# Mutational analysis of an antibody Fv designed against HypC

The target was the bacterial (NiFe) hydrogenase maturation protein HypC: MCLAIPAKVVTIDRSMAKVDMMGNERVVSIDLVPEVTIGEYVLVHAGFAIGIIDAESAKETEELLLEVAMAYEEE

The starting Fv, with heavy (HC) and light (LC) chains each numbered sequentially, was: VH: EVKLEESGGGLVQPGGSLKLSCAASGFTLSDYMMSWVRQTPDKRLELVAATHDLLGVEYYPDSVKGRFTISRDRAKNTLYLQMSSLKSEDTAMYYCTRIPEDTPYLIEYWGQGTLVTVSA VL: DIVMTQSQKFMSTSVGDRVTVTCKASQNVDNVLAWYQQKPGQSPKGLIYSASNRFSGVPDRFIGSGSGTDFTLTISNVQSGDLAEYFCQQGFDELPTFGAGTKLELK

This is the structural model for those sequences.
């Protein structure tokens, strides 16, 4: 039941990462996934990276979230 | 409407214990990063505990680690701060706070505060 | 710990003026910086998050700016209700820290 948004890790500084989340730059904690590297994709919830996912899964999820947002806007 | 109501403050002697409560309404407490922030008489602000129930995270600064414990009751939608081995420097107004979903450590909502006075 | 410095403890102003409150971090905090307003006898209230975004209901005369280590809160067209204490806070570290505050006074 956890709503998580995919994001690509752009930079890492100490325990924080700057990520590209649906086209927006965000700073998230990587305390829960300290092994993550630049260029990998993470799932973000409540300002935390909670898991590492592959690029294909990330893009599929991004497209689905964008489709939902566009449908809501039209209605 | 988001509402945070603290209670349980009072006068206590050094070495004593106190349990603060924060009744939350307008949202499900376990879905958010929550914290306790205190303001000492000189107006300085300090985070003393933070938690995200569903993510399983807890944070404490060294000044209170081992003495303060943050917890919650999901059924009552209530956050707690158990304080033990209290010292005079723990005298402060204690605020319950909620952190927004999109930034992990910035504060969106503050309660009204509950006063804790530690004095012989 | 990241130290947040607000070099001006007090600032004097008049209604209608423009005032700028500064905040400096001892280390890079990117844009993870908030501003809070505290009126006498009240709890703090959120003004700005992520350096420049206003919380809901905050008038657009409150303008946050900066990134990295140097941040400002600008209050244009100061109202009597803006006479309060202003605190900055970084959230880039898992144990966030606050500036000591700047009290905005009439005159």
């Amino acid at each position: 039941m956890c709503l998580a948004i995919p994001a690509k890790v752009v930079t890492i500084d100490r325990s924080m990462a700057k990520v590209d989340m649906m086209g927006n730059e965000r700073v998230v904690s990587i305390d829960l996934v300290p092994e993550v590297t630049i260029g990998e994709y993470v799932l973000v919830h409540a300002g935390f990276a909670i898991g590492i996912i592959d690029a294909e899964s990330a893009k599929e999820t991004e497209e689905l979230l964008l489709e939902v947002a566009m449908a809501y806007e039209e209605e | 409407e988001v509402k945070l109501e603290e209670s349980g403050g009072g006068l206590v002697q050094p070495g004593g214990s106190l349990k603060l409560s924060c009744a939350a309404s307008g949202f499900t407490l376990s879905d958010y990063m929550m914290s306790w922030v205190r303001q000492t008489p000189d107006k300085r602000l300090e985070l003393v505990a933070a938690t995200h129930d569903l993510l399983g995270v807890e944070y404490y600064p060294d000044s209170v680690k081992g003495r303060f414990t943050i917890s919650r009751d999901r059924a009552k939608n209530t956050l707690y701060l158990q304080m033990s081995s209290l010292k005079s420097e723990d005298t402060a107004m204690y605020y319950c706070t909620r952190i927004p979903e999109d930034t992990p450590y910035l504060i969106e909502y503050w309660g009204q505060g509950t006063l804790v006075t530690v004095s012989a | 710990d990241i130290v947040m410095t607000q070099s001006q403890k007090f600032m004097s102003t008049s209604v209608g003026d423009r005032v700028t409150v500064t905040c400096k971090a001892s280390q890079n905090v990117d844009n993870v910086l908030a501003w809070y307003q505290q009126k006498p006898g009240q709890s703090p209230k959120g003004l700005i998050y992520s350096a420049s975004n206003r919380f809901s209901g905050v008038p657009d005369r409150f303008i946050g700016s900066g990134s990295g280590t140097d941040f400002t809160l600008t209050i244009s067209n100061v109202q009597s209700g803006d006479l309060a204490e202003y605190f900055c806070q970084q959230g880039f570290d898992e144990l966030p820290t606050f500036g000591a505050g700047t009290k905005l006074e009439l005159k």

All structures and outcomes below are computational predictions, not experimental measurements.

## 1. HC Y32W and LC E94R

Together, HC Y32W and LC E94R amounted to a predicted upgrade in binding over the starting design. LC E94, in CDR-L3, had hydrogen-bonded to target S15 but lay near the similarly charged target D31. Arginine instead formed a salt bridge with that aspartate, while HC position 32 made no stable contact in either form. Relief of repulsion plausibly outweighed the loss of hydrogen bonds from HC Y59 and E101, although neither mutation was tested alone. This variant became the reference, the best design so far.

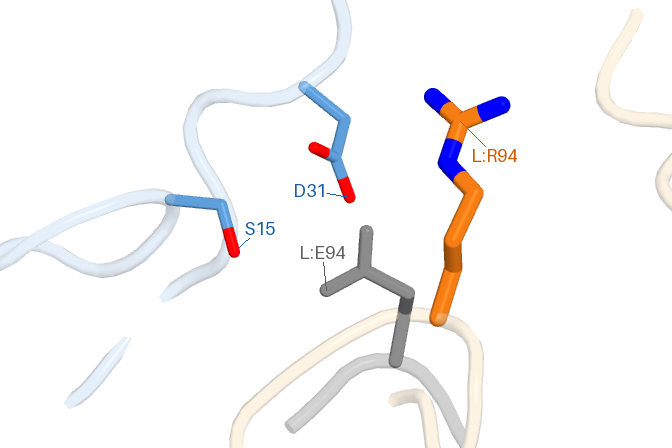
LC E94R near target S15 and D31, with the old side chain in gray, the new in orange and target residues in blue. Here and below, any dashes link polar atoms that lie close in one sampled model; the discussion ignores those that don't recur across predictions.

## 2. HC L55W

Once HC L55W was in the sequence, predicted affinity was essentially unchanged. Leucine in CDR-H2 had rested on target F48, and tryptophan also reached L32, H45 and I50. However, HC V57 lost contact with target L32, suggesting that the larger ring partly displaced existing packing. The reference was kept.

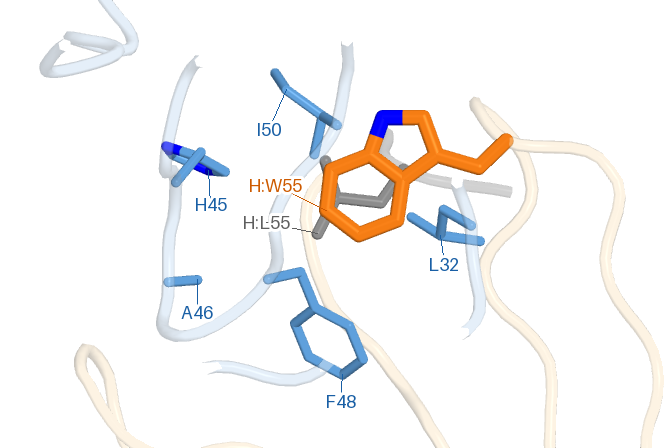
HC L55W with target L32, H45, A46, F48 and I50.

## 3. HC P104S

In the models, HC P104S appeared to compromise binding severely, and it was rejected. The CDR-H3 proline had lain against target G47 and F48, whereas the serine variant could not be placed reliably on the target. A hydroxyl may be poorly accommodated against this nonpolar surface.

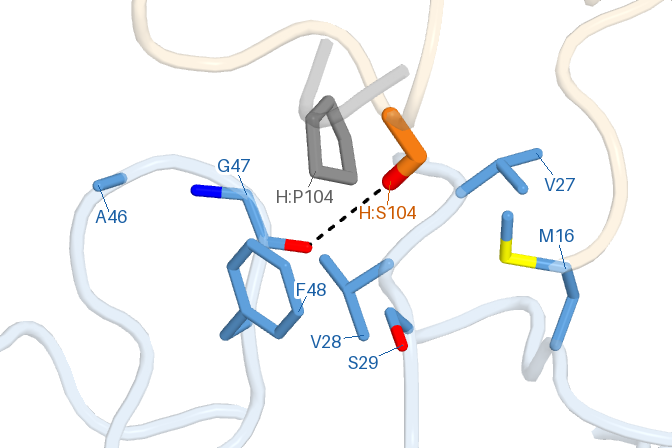
HC P104S with target M16, V27, V28, S29, A46, G47 and F48.

## 4. LC N28Q

With LC N28Q, the Fv was predicted to grip the target better, and the mutation was carried forward. Both amides at this CDR-L1 position hydrogen-bonded to target D13 and, through the backbone, to R14. Elsewhere, HC Y59 regained its bond to target D31, and LC F92 its packing on target V27. The longer side chain may have reached D13 while letting the Fv sit more comfortably.

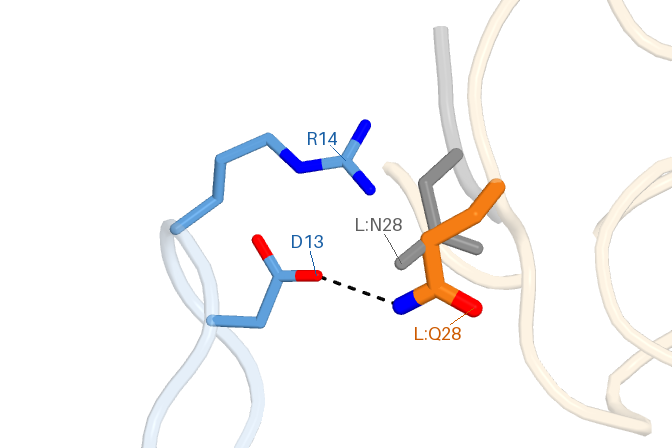
LC N28Q with target D13 and R14.

## 5. LC D30L and F92T

LC D30L with LC F92T represented a predicted downgrade in binding, and both were dropped. Leucine exchanged the aspartate's salt bridge to target K18 and contact with V27 for packing on D13 and M16. The phenylalanine had covered target D13, R14, M16 and V27, of which threonine kept only M16. Losing the charge pair, the broad aromatic surface, or both could account for the decline.

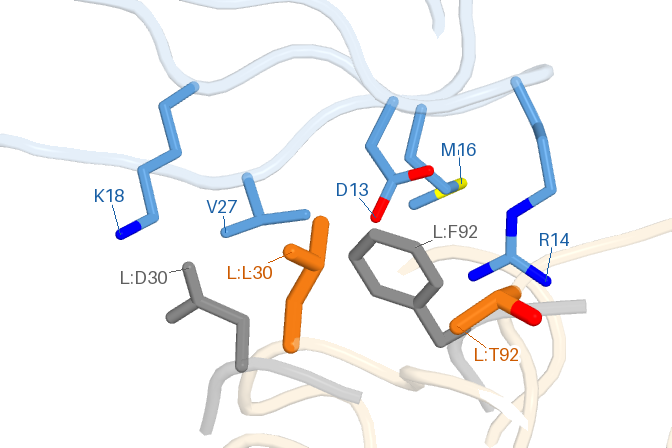
LC F92T and D30L with target D13, R14, M16, K18 and V27.

## 6. HC D31Y

After HC D31Y was introduced, computed affinity stayed about level. Neither side chain at this CDR-H1 position engaged the target consistently, so the added ring apparently had little to act on. The reference stood.

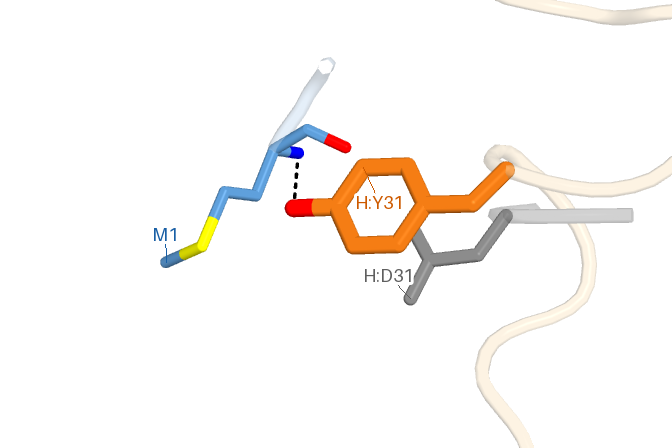
HC D31Y with target M1.

## 7. HC P104R

According to the predictions, HC P104R sharply weakened binding, and it was discarded. Proline's packing on target G47 and F48 again gave way to a complex with no dependable orientation. Arginine is long and charged, and its resemblance to serine in outcome suggested that this site disfavored polar side chains of either size.

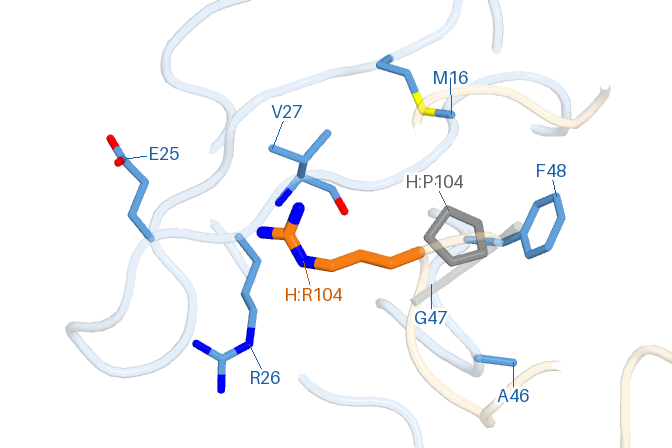
HC P104R, laid onto the earlier design's pose, with target M16, E25, R26, V27, A46, G47 and F48.

## 8. LC F92Y and D93P

Carrying LC F92Y and LC D93P, the Fv had a weaker predicted hold, so neither was retained. Tyrosine preserved the ring's packing and added a hydrogen bond to target D13, while position 93 remained peripheral. However, HC Y59 lost its bond to target D31, and HC Y105 left target M16. Proline may have distorted CDR-L3, but its effect could not be separated from that of the new hydroxyl.

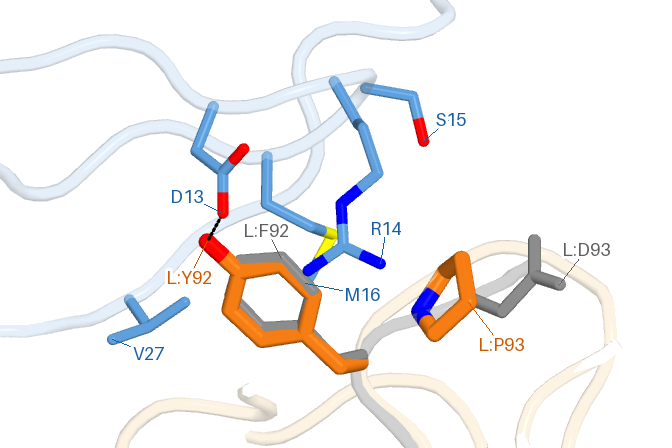
LC F92Y and D93P with target D13, R14, S15, M16 and V27.

## 9. HC V57E and Y105H, LC Q27N and D93Y

The combination of HC V57E, HC Y105H, LC Q27N and LC D93Y was a major predicted setback for binding and was rejected. In the reference, HC V57 touched target F48, HC Y105 packed on target M16 and F48 and hydrogen-bonded to D31, and LC Q27 bonded to target R14. LC D93 only grazed target M16. The variant yielded no reliable complex. Placing a charge beside F48 or shortening the hydrogen-bonding side chains could each have contributed.

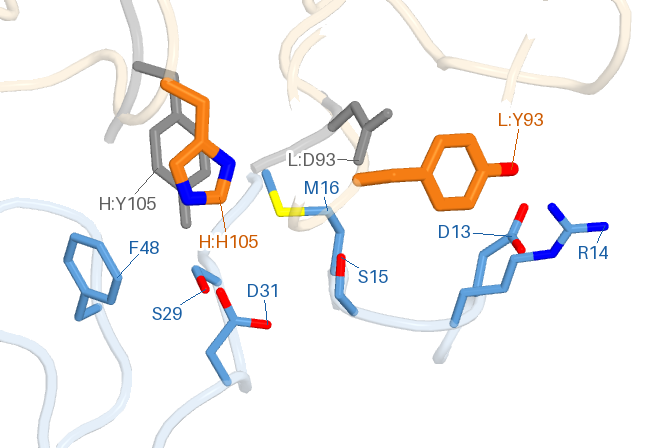
HC Y105H and LC D93Y with target D13, R14, S15, M16, S29, D31 and F48.

## 10. HC I99D

With HC I99D in place, predicted affinity was higher, and this variant became the reference. Neither residue at the base of CDR-H3 made lasting contact with the target, and the HC Y59 bond to target D31 disappeared. The contacts therefore did not explain the gain, which might reflect an indirect effect on loop shape.

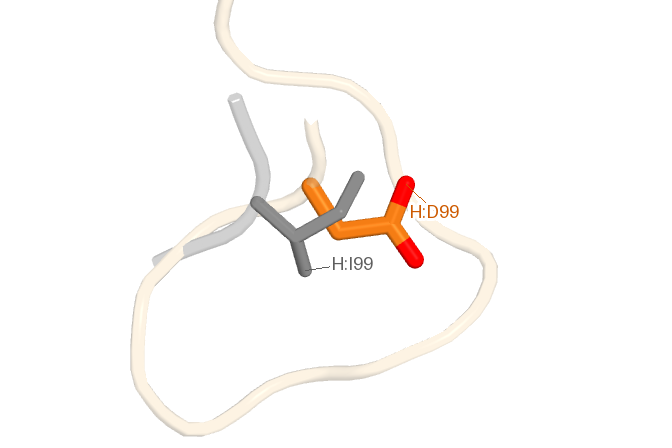
HC I99D, with no target residue close enough to be drawn.

## 11. HC P104A

In this round, HC P104A appeared neutral for modelled binding, leaving the reference unchanged. Alanine packed on target G47 and F48 as proline had. Set beside serine and arginine, this implied that the site needed a compact, nonpolar residue rather than the proline ring itself.

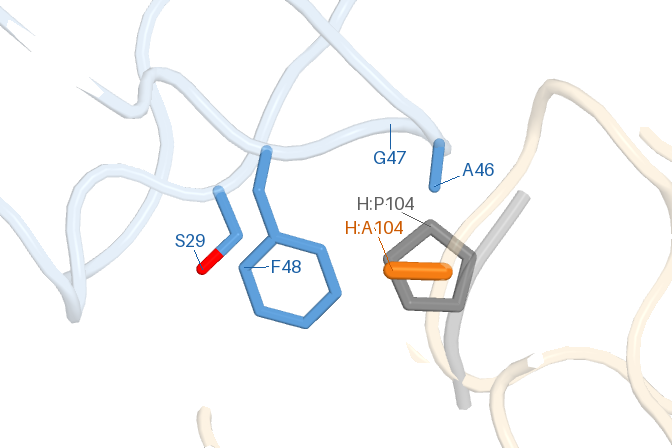
HC P104A with target S29, A46, G47 and F48.

## 12. HC L55T

With HC L55T, the Fv was predicted to grip less well, and leucine was kept. In the current reference, leucine spanned target L32, H45, F48 and I50. Threonine retained only L32 and F48, and HC V57 also lost target F48, although HC Y59 recovered its hydrogen bond. Given that tryptophan was tolerated, this patch seemed to require a hydrophobic side chain with sufficient reach.

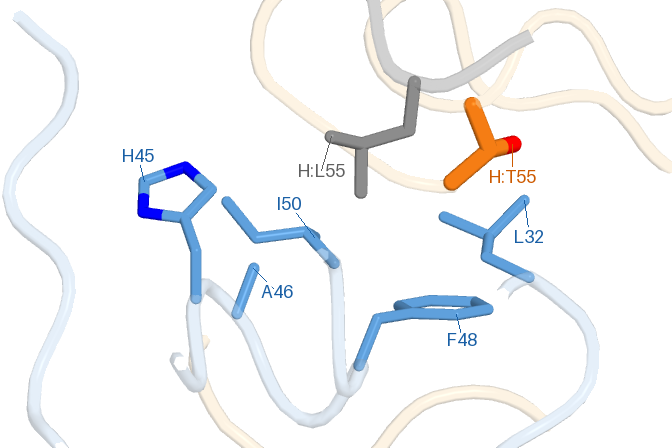
HC L55T with target L32, H45, A46, F48 and I50.

## 13. HC V57I, T103V and P104A, LC P96L

HC V57I, T103V and P104A, together with LC P96L, constituted a predicted improvement in binding, and all were carried forward. I57 added target L32 to valine's contact with F48, V103 newly brushed target A46 and G47, and A104 preserved proline's packing. LC position 96 stayed clear of the target, and LC R94 lost its salt bridge. Fuller hydrophobic coverage around target F48 was a plausible cause. P104A alone had been neutral, and the other mutations were not isolated.

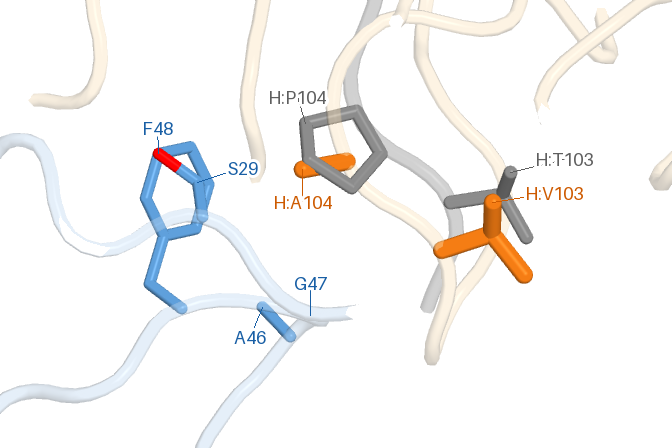
HC P104A and T103V with target S29, A46, G47 and F48.

## 14. HC V103N, LC Q28Y, V32L and G91F

Once HC V103N and LC Q28Y, V32L and G91F were introduced, predicted affinity fell, and the set was dropped. LC Y28 kept the backbone bond to target R14 but lacked glutamine's bond to D13. LC L32 added target M16 to its V27 contact, while HC N103 and LC F91 remained marginal. HC D102 gained a backbone bond to target R26, but HC A104 left target G47 and LC D30 left target V27. The added bulk may have shifted the Fv, though no single cause was established.

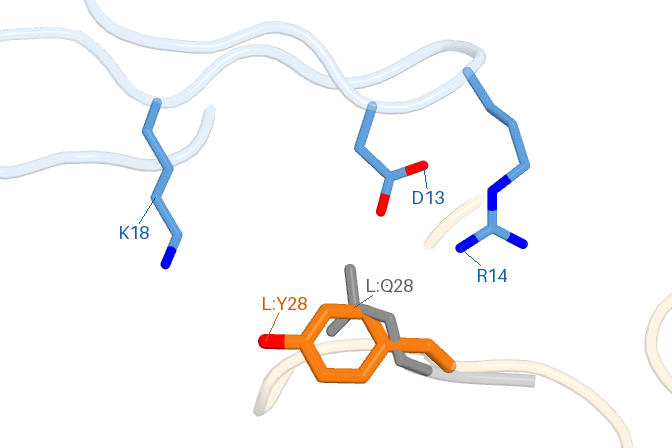
LC Q28Y with target D13, R14 and K18.

## 15. LC N31P and V32D

In the models, LC N31P with LC V32D appeared to impair binding, and the reference was retained. Proline packed more closely on target V27 than asparagine had, but aspartate only skimmed this residue, which valine had covered. LC Q28 also lost its bond to target D13, and HC packing rearranged. A carboxylate probably suited the hydrophobic V27 poorly, although proline could also have altered CDR-L1.

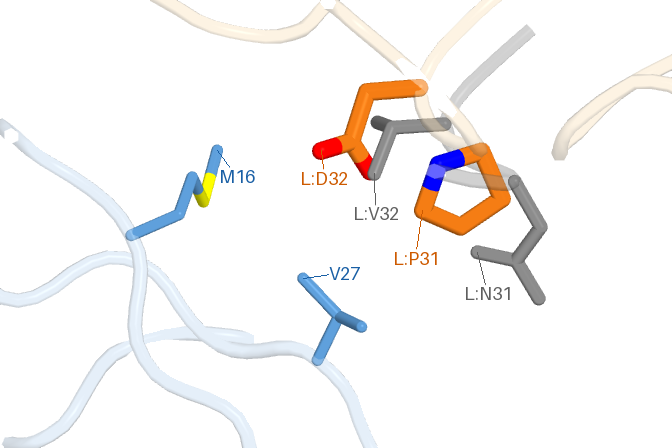
LC V32D and N31P with target M16 and V27.

## 16. HC V103I

With HC V103I, the predicted grip was about the same, so valine stayed. Both residues only lightly touched target A46 and G47, leaving the extra carbon little to bury. A new backbone hydrogen bond between HC D102 and target G47 brought no evident benefit.

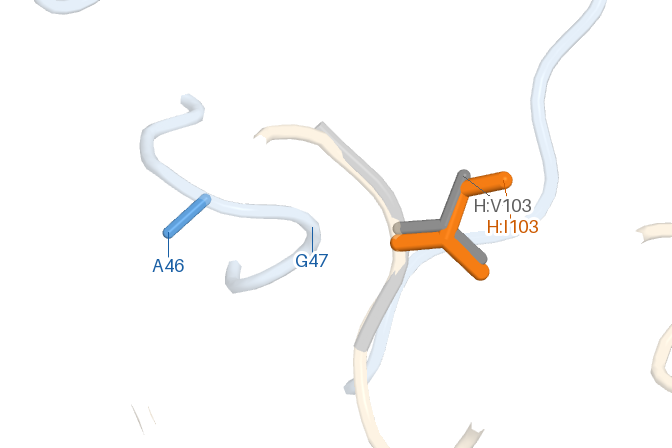
HC V103I with target A46 and G47.

## 17. HC V103G and LC Q28N

HC V103G with LC Q28N amounted to a large predicted downgrade in binding, and both were rejected. Glycine lost valine's light contact with target G47 and may have loosened CDR-H3. Asparagine kept the backbone bond to target R14 but no longer reached D13. That reversal agreed with round 4, although the size of the decline could not be assigned to either mutation.

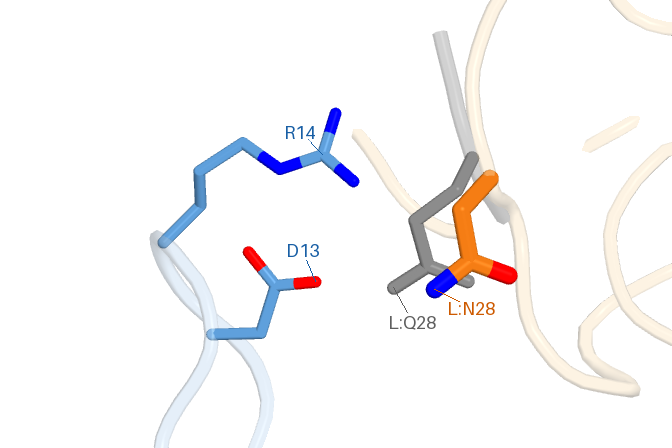
LC Q28N with target D13 and R14.

## The best design and what HypC favored

The best design came from round 13, with a confidently modelled interface and far better predicted binding than the start. It carried HC Y32W, V57I, I99D, T103V and P104A, and LC N28Q, E94R and P96L.

Its sequence was: VH: EVKLEESGGGLVQPGGSLKLSCAASGFTLSDWMMSWVRQTPDKRLELVAATHDLLGIEYYPDSVKGRFTISRDRAKNTLYLQMSSLKSEDTAMYYCTRDPEDVAYLIEYWGQGTLVTVSA VL: DIVMTQSQKFMSTSVGDRVTVTCKASQQVDNVLAWYQQKPGQSPKGLIYSASNRFSGVPDRFIGSGSGTDFTLTISNVQSGDLAEYFCQQGFDRLLTFGAGTKLELK

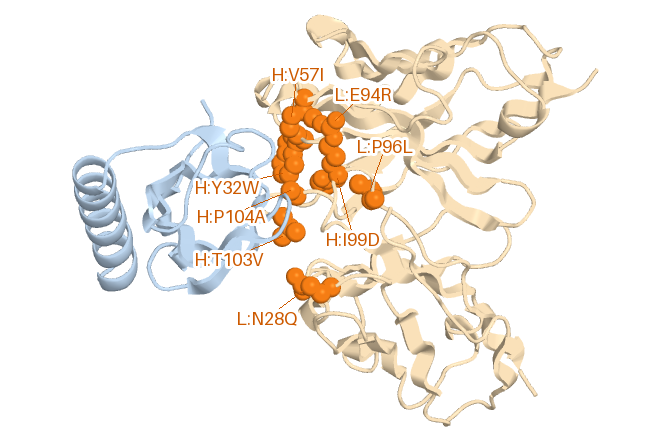
The whole final complex, with the target in pale blue, the binder in pale orange and side chains differing from the start as orange spheres.

The predictions favored hydrophobic enclosure of target F48 and its neighbors. This meant leucine or an equally far-reaching nonpolar residue at HC 55, a branched aliphatic residue at HC 57, and alanine or proline at HC 104. HC Y105 supplied both aromatic packing and a hydrogen bond to target D31.

On the light chain, they favored glutamines at 27 and 28 for bonding to target R14 and D13, aspartate at 30 opposite target K18, valine at 32 against target V27, and phenylalanine at 92 over target M16. Apart from Q28, these preferences rested on combined mutations.

The clearest things to avoid were serine or arginine at HC 104 and a short, polar residue at HC 55. More tentatively, the predictions disfavored acidic side chains facing target D31, V27 or F48, and glycine at HC 103.